Side-chain swaps in a minibinder against a DUF2513 domain-containing protein

The surface that our binder covers on its target, a DUF2513 domain-containing protein, has three parts. One is a hydrophobic patch of phenylalanine and leucines, flanked by aspartates. Another is a loop and strand where greasy and charged side chains mingle. The third is rich in tyrosines and offers backbone groups for hydrogen bonding.

Here is the target: MVCMKLNMDCVRAVMLCAEEYTDYNHYCYFISYQKNNVNDFLLDDPETPPAYQLELEKTYDNDDLFYAVEYCVKSGFVETLFSKDTYRIPISRITPDGHRFLENIRSDTNWEKVKSVAKKAGSFSADVIIEIAKNVAVEAAKHFLTNT

And here is the starting design, a minibinder of 93 residues: DSREDLTPAQRVLYKRVVREALAEFFAENDIFNYDEAALRRHLKRALLRAAAEESDPDTAAALRRLARRIPDYNVNSLAEDYYLEVNGFTPRV

Modelled complex:
């Protein structure tokens, strides 16, 4: 049985990366080294990962990073361009749901609360994480309004 | 095997041959639903034709080696790159 553990900090980093590096004509992509058979591409140089992937890989190994990208896709947080490859994911934009999620987790303080609640709840499913993030953001807004 | 490295001129030629072959193939085939084996045969034929027309024996031999490797290549990646290019999508650096 394969045990892939989702790293939520990596998920947040991927979303911030997608926000920074997508626009109308530019896509943000990530490469899986395990799935990328470099010998299959002898017609070109092996595809090198983009600089933002290399920076993230100082903190997250490639398998965890690519797993987090897949989580964002399956959760509906990002939209991908047409691709038949499994080794590369070309992200075209963040979805409306992804933007709402990202805004709720952008604050380090809110993010730490989200992770703590998710751990206590025993679930890192997208639906649970989305609801937790929303509730944490609402509580922060209520606190701000009552203290200003 | 490091001896599969192409010279800059050979890379330019290879990319042109493949790009034209993909354009020919997808003029008659659905990019979202195509027969992978047919694409492989088309690409192999295009490379062999280019090799037969090439006057430089080292370049012709390189094109024939690449044609023999088509069964092992991820040709879906070539189709994907073609799709992204013709639709004007550019990878972020």
């Amino acid at each position: 049985m394969v045990c892939m553990k989702l790293n939520m900090d990596c998920v947040r980093a991927v979303m911030l990366c997608a926000e920074e590096y997508t626009d109308y004509n530019h896509y943000c992509y990530f490469i899986s080294y395990q799935k990328n058979n470099v010998n299959d591409f002898l017609l070109d140089d092996p595809e090198t990962p983009p600089a933002y992937q290399l920076e993230l890989e100082k903190t997250y190994d490639n398998d965890d990073l690519f797993y987090a990208v897949e989580y964002c896709v399956k959760s509906g947080f990002v939209e991908t361009l047409f691709s038949k490859d499994t080794y590369r994911i070309p992200i075209s934009r963040i979805t409306p749901d992804g933007h709402r999620f990202l805004e709720n987790i952008r604050s380090d303080t809110n993010w730490e609360k989200v992770k703590s609640v998710a751990k206590k709840a025993g679930s890192f499913s997208a639906d649970v994480i989305i609801e937790i993030a929303k509730n944490v953001a609402v509580e922060a807004a209520k606190h701000f309004l009552t203290n200003t | 095997d490091s001896r599969e490295d192409l010279t800059p001129a050979q890379r330019v030629l290879y990319k042109r041959v493949v790009r034209e072959a993909l354009a020919e193939f997808f003029a008659e085939n659905d990019i979202f639903n195509y027969d992978e084996a047919a694409l492989r045969r088309h690409l192999k034929r295009a490379l062999l034709r280019a090799a037969a027309e090439e006057s430089d024996p080292d370049t012709a031999a390189a094109l024939r080696r690449l044609a023999r490797r088509i069964p092992d290549y991820n040709v879906n990646s070539l189709a994907e790159d073609y799709y992204l290019e013709v639709n004007g999508f550019t990878p972020r650096v």

All the structures and effects that follow are a model's predictions, plausible but untested by experiment. We compare each mutant with the best design so far, and residues belong to the binder unless I assign them to the target.

We begin in helix 3 with L66I, which is predicted to be neutral. The leucine has no consistent contact with the target, and the isoleucine only grazes target L42. Moving a methyl branch at the fringe of the interface seems to matter little, and we keep the starting design.

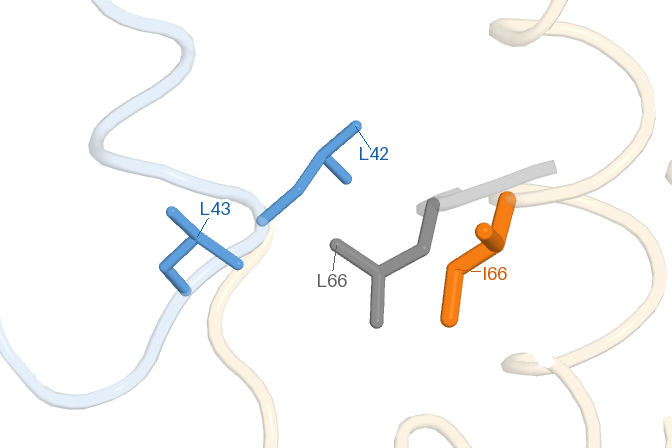
L66I is shown with the old side chain in gray, the new one in orange, and target L42 and L43 in blue. Here and below, any dashes link polar atoms that lie close in one sampled model; the discussion ignores those that don't recur across predictions.

E4D, in the loop near the N terminus, is also predicted to be neutral. The swap shortens the side chain while preserving its negative charge. Neither version settles against the target, which probably explains the indifference, and E4 stays.

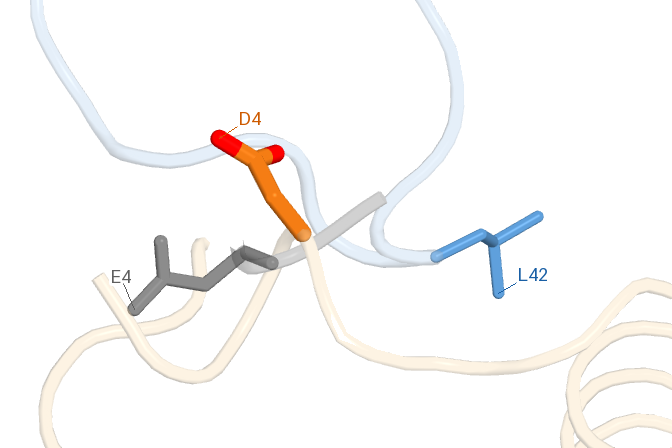
The E4D swap is shown with target L42.

For D72E+E80K, the prediction is again neutral. The longer acid at position 72 just brushes target V38. In helix 4, E80 forms a salt bridge with target R88 and a hydrogen bond with target S83, but lies near the negative target D85. Lysine instead rests against target F82, R88 and P90, bringing its own charge close to the arginine's. New packing may offset poorer electrostatics. We keep neither swap.

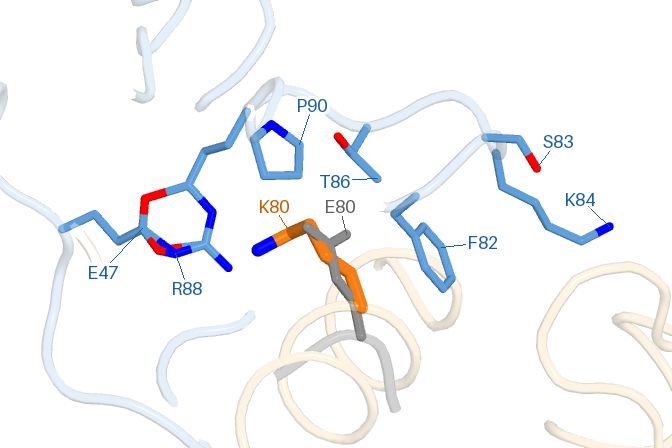
E80K is shown among target residues including F82, S83, R88 and P90.

The mutant R69Y+D72K+V93Q comes out neutral in the model. Tyrosine reaches target L42, where R69 has no steady partner, while position 72 stays out of contact. At the C terminus, a glancing valine gives way to a glutamine whose backbone hydrogen-bonds to that of target A51. These added contacts bring no evident advantage, so the design stays as it is.

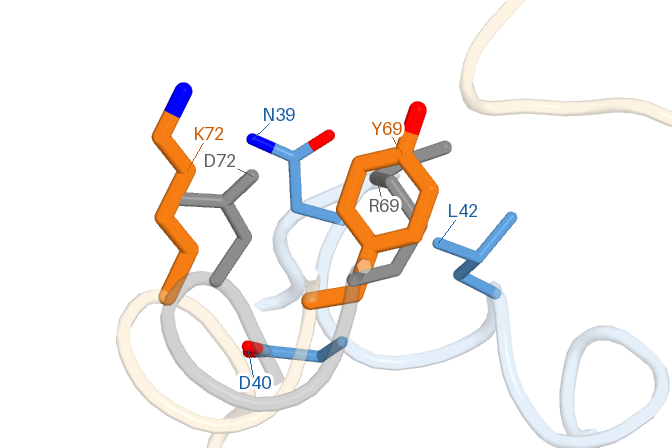
R69Y and D72K appear with target N39, D40 and L42.

Next comes L66W+E80Y, predicted to be neutral. Tryptophan extends from helix 3 to target F41, and tyrosine trades the salt bridge at position 80 for packing against target F82, R88 and P90. Meanwhile, F32 loses target F82, and T90 loses a backbone hydrogen bond to target N25. Gains and losses may cancel, and we leave both swaps behind.

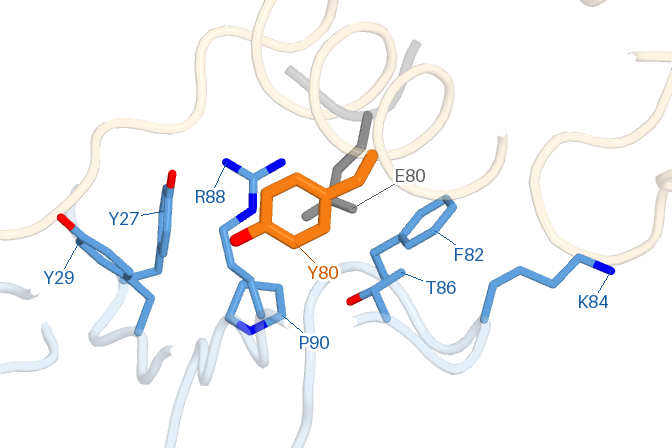
E80Y is shown with target residues including F82, T86, R88 and P90.

Together, Y14F+Y73G+N74D are predicted to have a neutral effect. Phenylalanine in helix 1 keeps the contact with target L43 and adds target L42. Glycine removes a ring that lies against target D40 and L42, and aspartate gives up the hydrogen bond from N74 to target D85. Fresh contacts elsewhere, including I70 with target F41, may compensate. The starting design remains our reference.

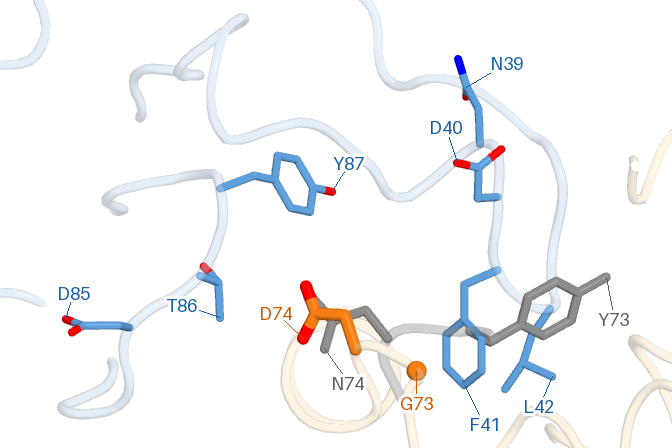
N74D and Y73G appear with target residues including D40, F41, L42 and D85.

D81N, in helix 4, is predicted to be beneficial. The aspartate's salt bridge with target R88 becomes a hydrogen bond from an uncharged amide. Nearby, N76 gains a hydrogen bond to the backbone of target D85, and S77 settles against target Y87. Why would giving up a salt bridge help? One possibility is that less negative charge lets this helix sit more comfortably beside target D85. This mutant becomes the best design so far.

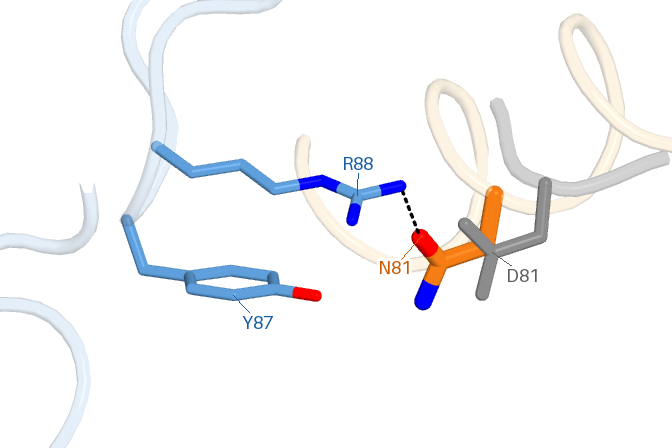
D81N is shown with target Y87 and R88.

On that background, the model predicts Y14H+F32E to be beneficial. Histidine touches target L43, as the tyrosine does. At position 32, a phenylalanine skimming target L81, F82 and K84 becomes a glutamate skimming target S83. A polar residue may suit a loop position so lightly engaged, but the contacts do not explain the gain, and we cannot separate the swaps. Both go forward.

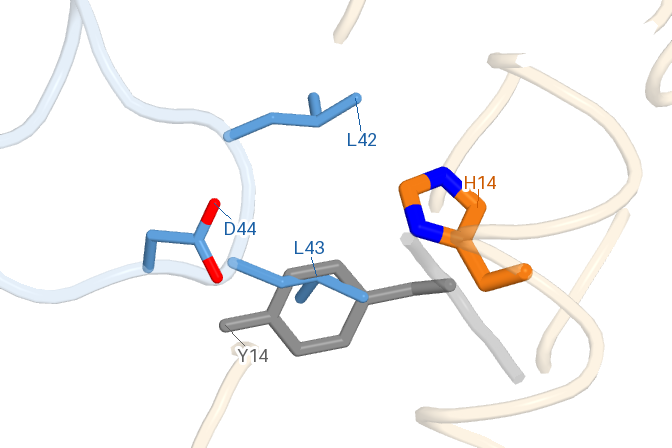
Y14H is shown with target L42, L43 and D44.

L6M+Y34E+E80K is predicted to be strongly deleterious. The model cannot place this mutant reliably on the target, so we can reason only from what is removed. L6 has no stable contact, but Y34 leans on target K84, and E80 bonds to target T86 and R88. Losing the ring or putting lysine beside arginine could hurt, although E80K is tolerated in our earlier pairing with D72E. The cause remains open, and we discard all three.

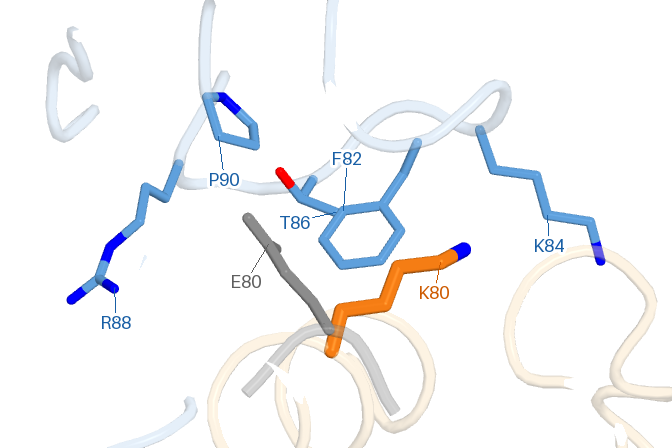
E80K is drawn with target F82, K84, T86, R88 and P90.

Now take P91V, in the C-terminal tail: its predicted effect is strongly deleterious. Valine contacts target Y27 and Y29 just as proline does, but its neighbors shift. R92 loses its backbone pairing with target Y27, and T90 comes away from target H26. Proline's ring restricts the backbone, so it probably holds the tail in a shape that fits this surface. We retain the proline.

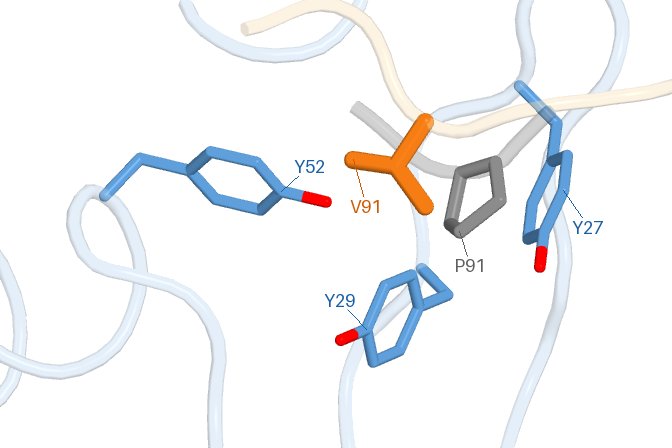
P91V is shown with target Y27, Y29 and Y52.

With H14Y+E80Q, the prediction is beneficial. The restored tyrosine reaches target F41 as well as target L43. Glutamine preserves the packing against target F82, R88 and P90, and replaces the salt bridge with hydrogen bonds to both the side chain and backbone of target R88. An amide can donate as well as accept, which may suit this spot, though either swap could account for the gain. We carry both forward.

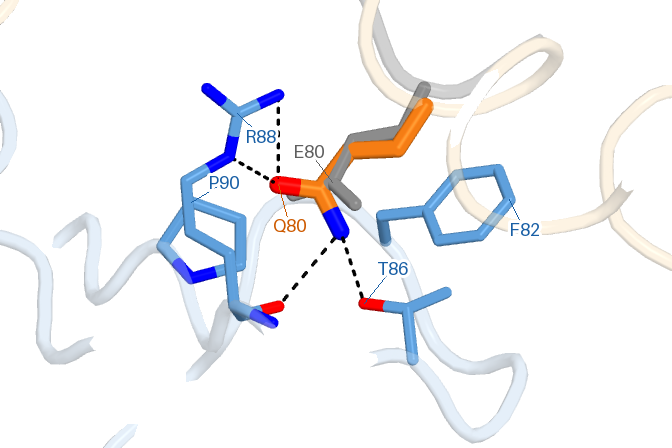
E80Q is shown with target F82, T86, R88 and P90.

The mutant L6Y+I70V+T90Q is predicted to be beneficial too. Tyrosine gives position 6 a contact with target L43 that leucine lacks, and R3 and R11 also engage that residue. Valine maintains the contact with target F41. Glutamine keeps the backbone bond to target Y27 while letting go of target H26. Better enclosure of target L43 is a plausible explanation, but no swap is tested alone. All three join the best design so far.

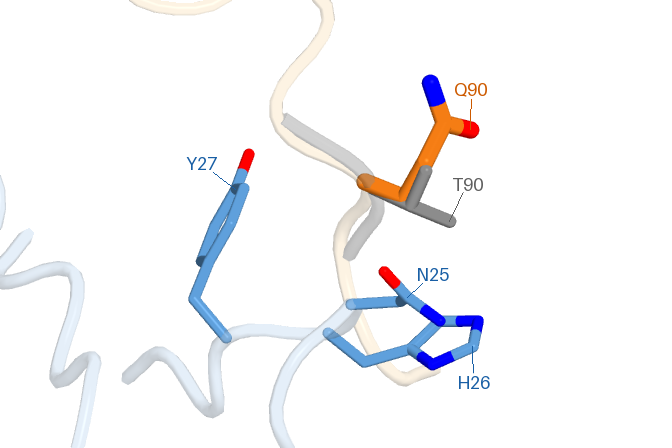
T90Q is shown with target N25, H26 and Y27.

R3P+Q90K is predicted to be deleterious. R3 lies along target L43, hydrogen-bonds to its backbone and forms a salt bridge with target D45, whereas proline merely grazes target D44. Lysine at position 90 preserves the backbone bond to target Y27. That points toward the loss of a long, positive side chain beside an acidic loop, without excluding an effect of the lysine. We keep R3 and Q90.

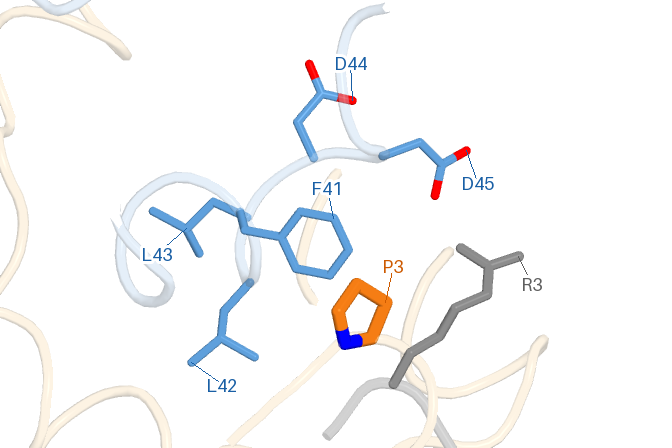
R3P appears with the target stretch from F41 to D45.

In the loop before helix 4, Y73V is neutral by prediction. The tyrosine touches target N36, N37 and F41 and hydrogen-bonds to the backbone of target V38. Valine covers less, but still meets target V38 and F41, and R69 gains a salt bridge with target D40. The large ring appears dispensable, though with nothing gained we leave it in place.

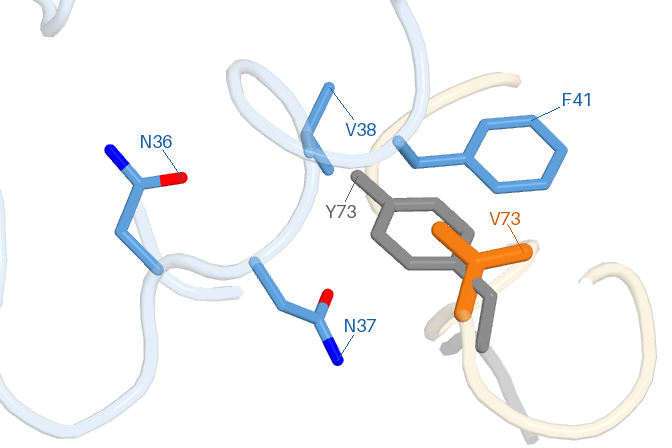
Y73V is shown with target N36, N37, V38 and F41.

The model likewise predicts Y73A+V93Q to be neutral. Even alanine maintains contact with target F41. At the tail's end, glutamine turns valine's packing against target Y29 into a hydrogen bond, and pairs its backbone with that of target A51. Both positions seem to accept quite different chemistry, and the best design so far is unchanged.

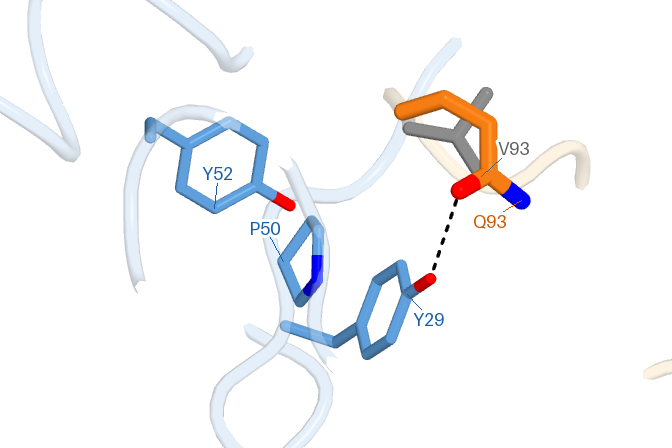
V93Q is shown with target Y29, P50 and Y52.

For S77L, in helix 4, the predicted effect is deleterious. The small serine sits against target Y87, while leucine reaches target V38, T86 and R88 instead. Over in helix 1, K15 and V18 both lose contact with target L42. The extra bulk may shift how the binder sits, adding local contacts at the expense of distant ones. Serine stays.

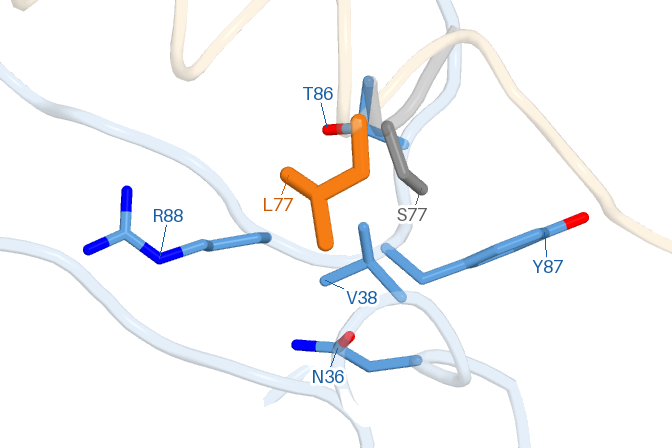
S77L is shown with target N36, V38, T86, Y87 and R88.

Further along that helix, L84A is predicted to be strongly deleterious. Leucine spans target Y27, L81 and P90, whereas alanine reaches only the tyrosine. Trimming the side chain probably leaves a hydrophobic hollow unfilled, and a new contact between Y83 and target L81 does not appear to make up for it. We keep the leucine.

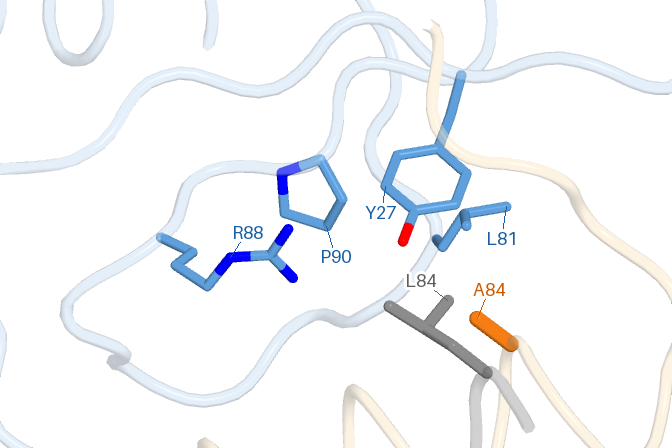
L84A is shown with target Y27, L81, R88 and P90.

The best design overall carries L6Y+F32E+I70V+E80Q+D81N+T90Q. Relative to the start, this combination is predicted to be strongly beneficial, and the model is confident about its interface.

Here is its sequence: DSREDYTPAQRVLYKRVVREALAEFFAENDIENYDEAALRRHLKRALLRAAAEESDPDTAAALRRLARRVPDYNVNSLAQNYYLEVNGFQPRV

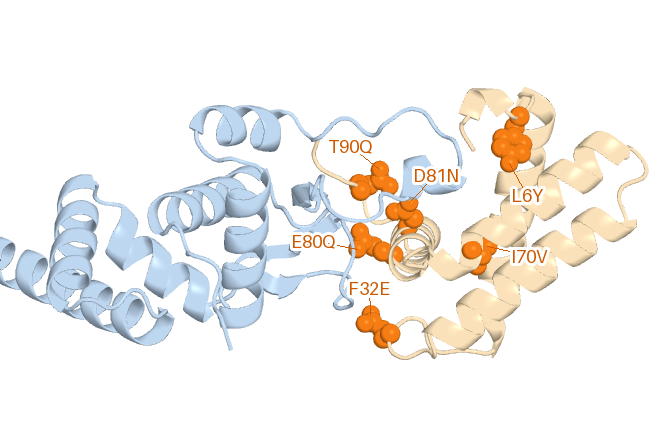
The whole final complex has the target in pale blue, the binder in pale orange, and side chains that differ from the start as orange spheres.

So what does this target want from a binder? In helix 4, the predictions favor a substantial hydrophobic side chain, L84, against target Y27, L81 and P90, and a small residue at 77 beside target Y87. Near target R88, they favor hydrogen-bonding amides, with direct support for N81 and support only in combination for Q80.

In the tail, the predictions favor P91 against target Y27 and Y29, with the backbones of positions 90 and 92 bonded to target Y27 and R92 paired with target D23. Around target F41, L42 and L43, they favor a cover that includes Y6, Y14 and V70, edged by positive R3 and K15 facing target D45 and D44, although the individual contributions are unresolved.

Positions 4, 66, 72, 73 and 93 appear to leave room for variety. The changes to avoid, on these predictions, are shrinking L84, relaxing the backbone at P91, crowding position 77 and probably removing R3, along with the combination L6M+Y34E+E80K.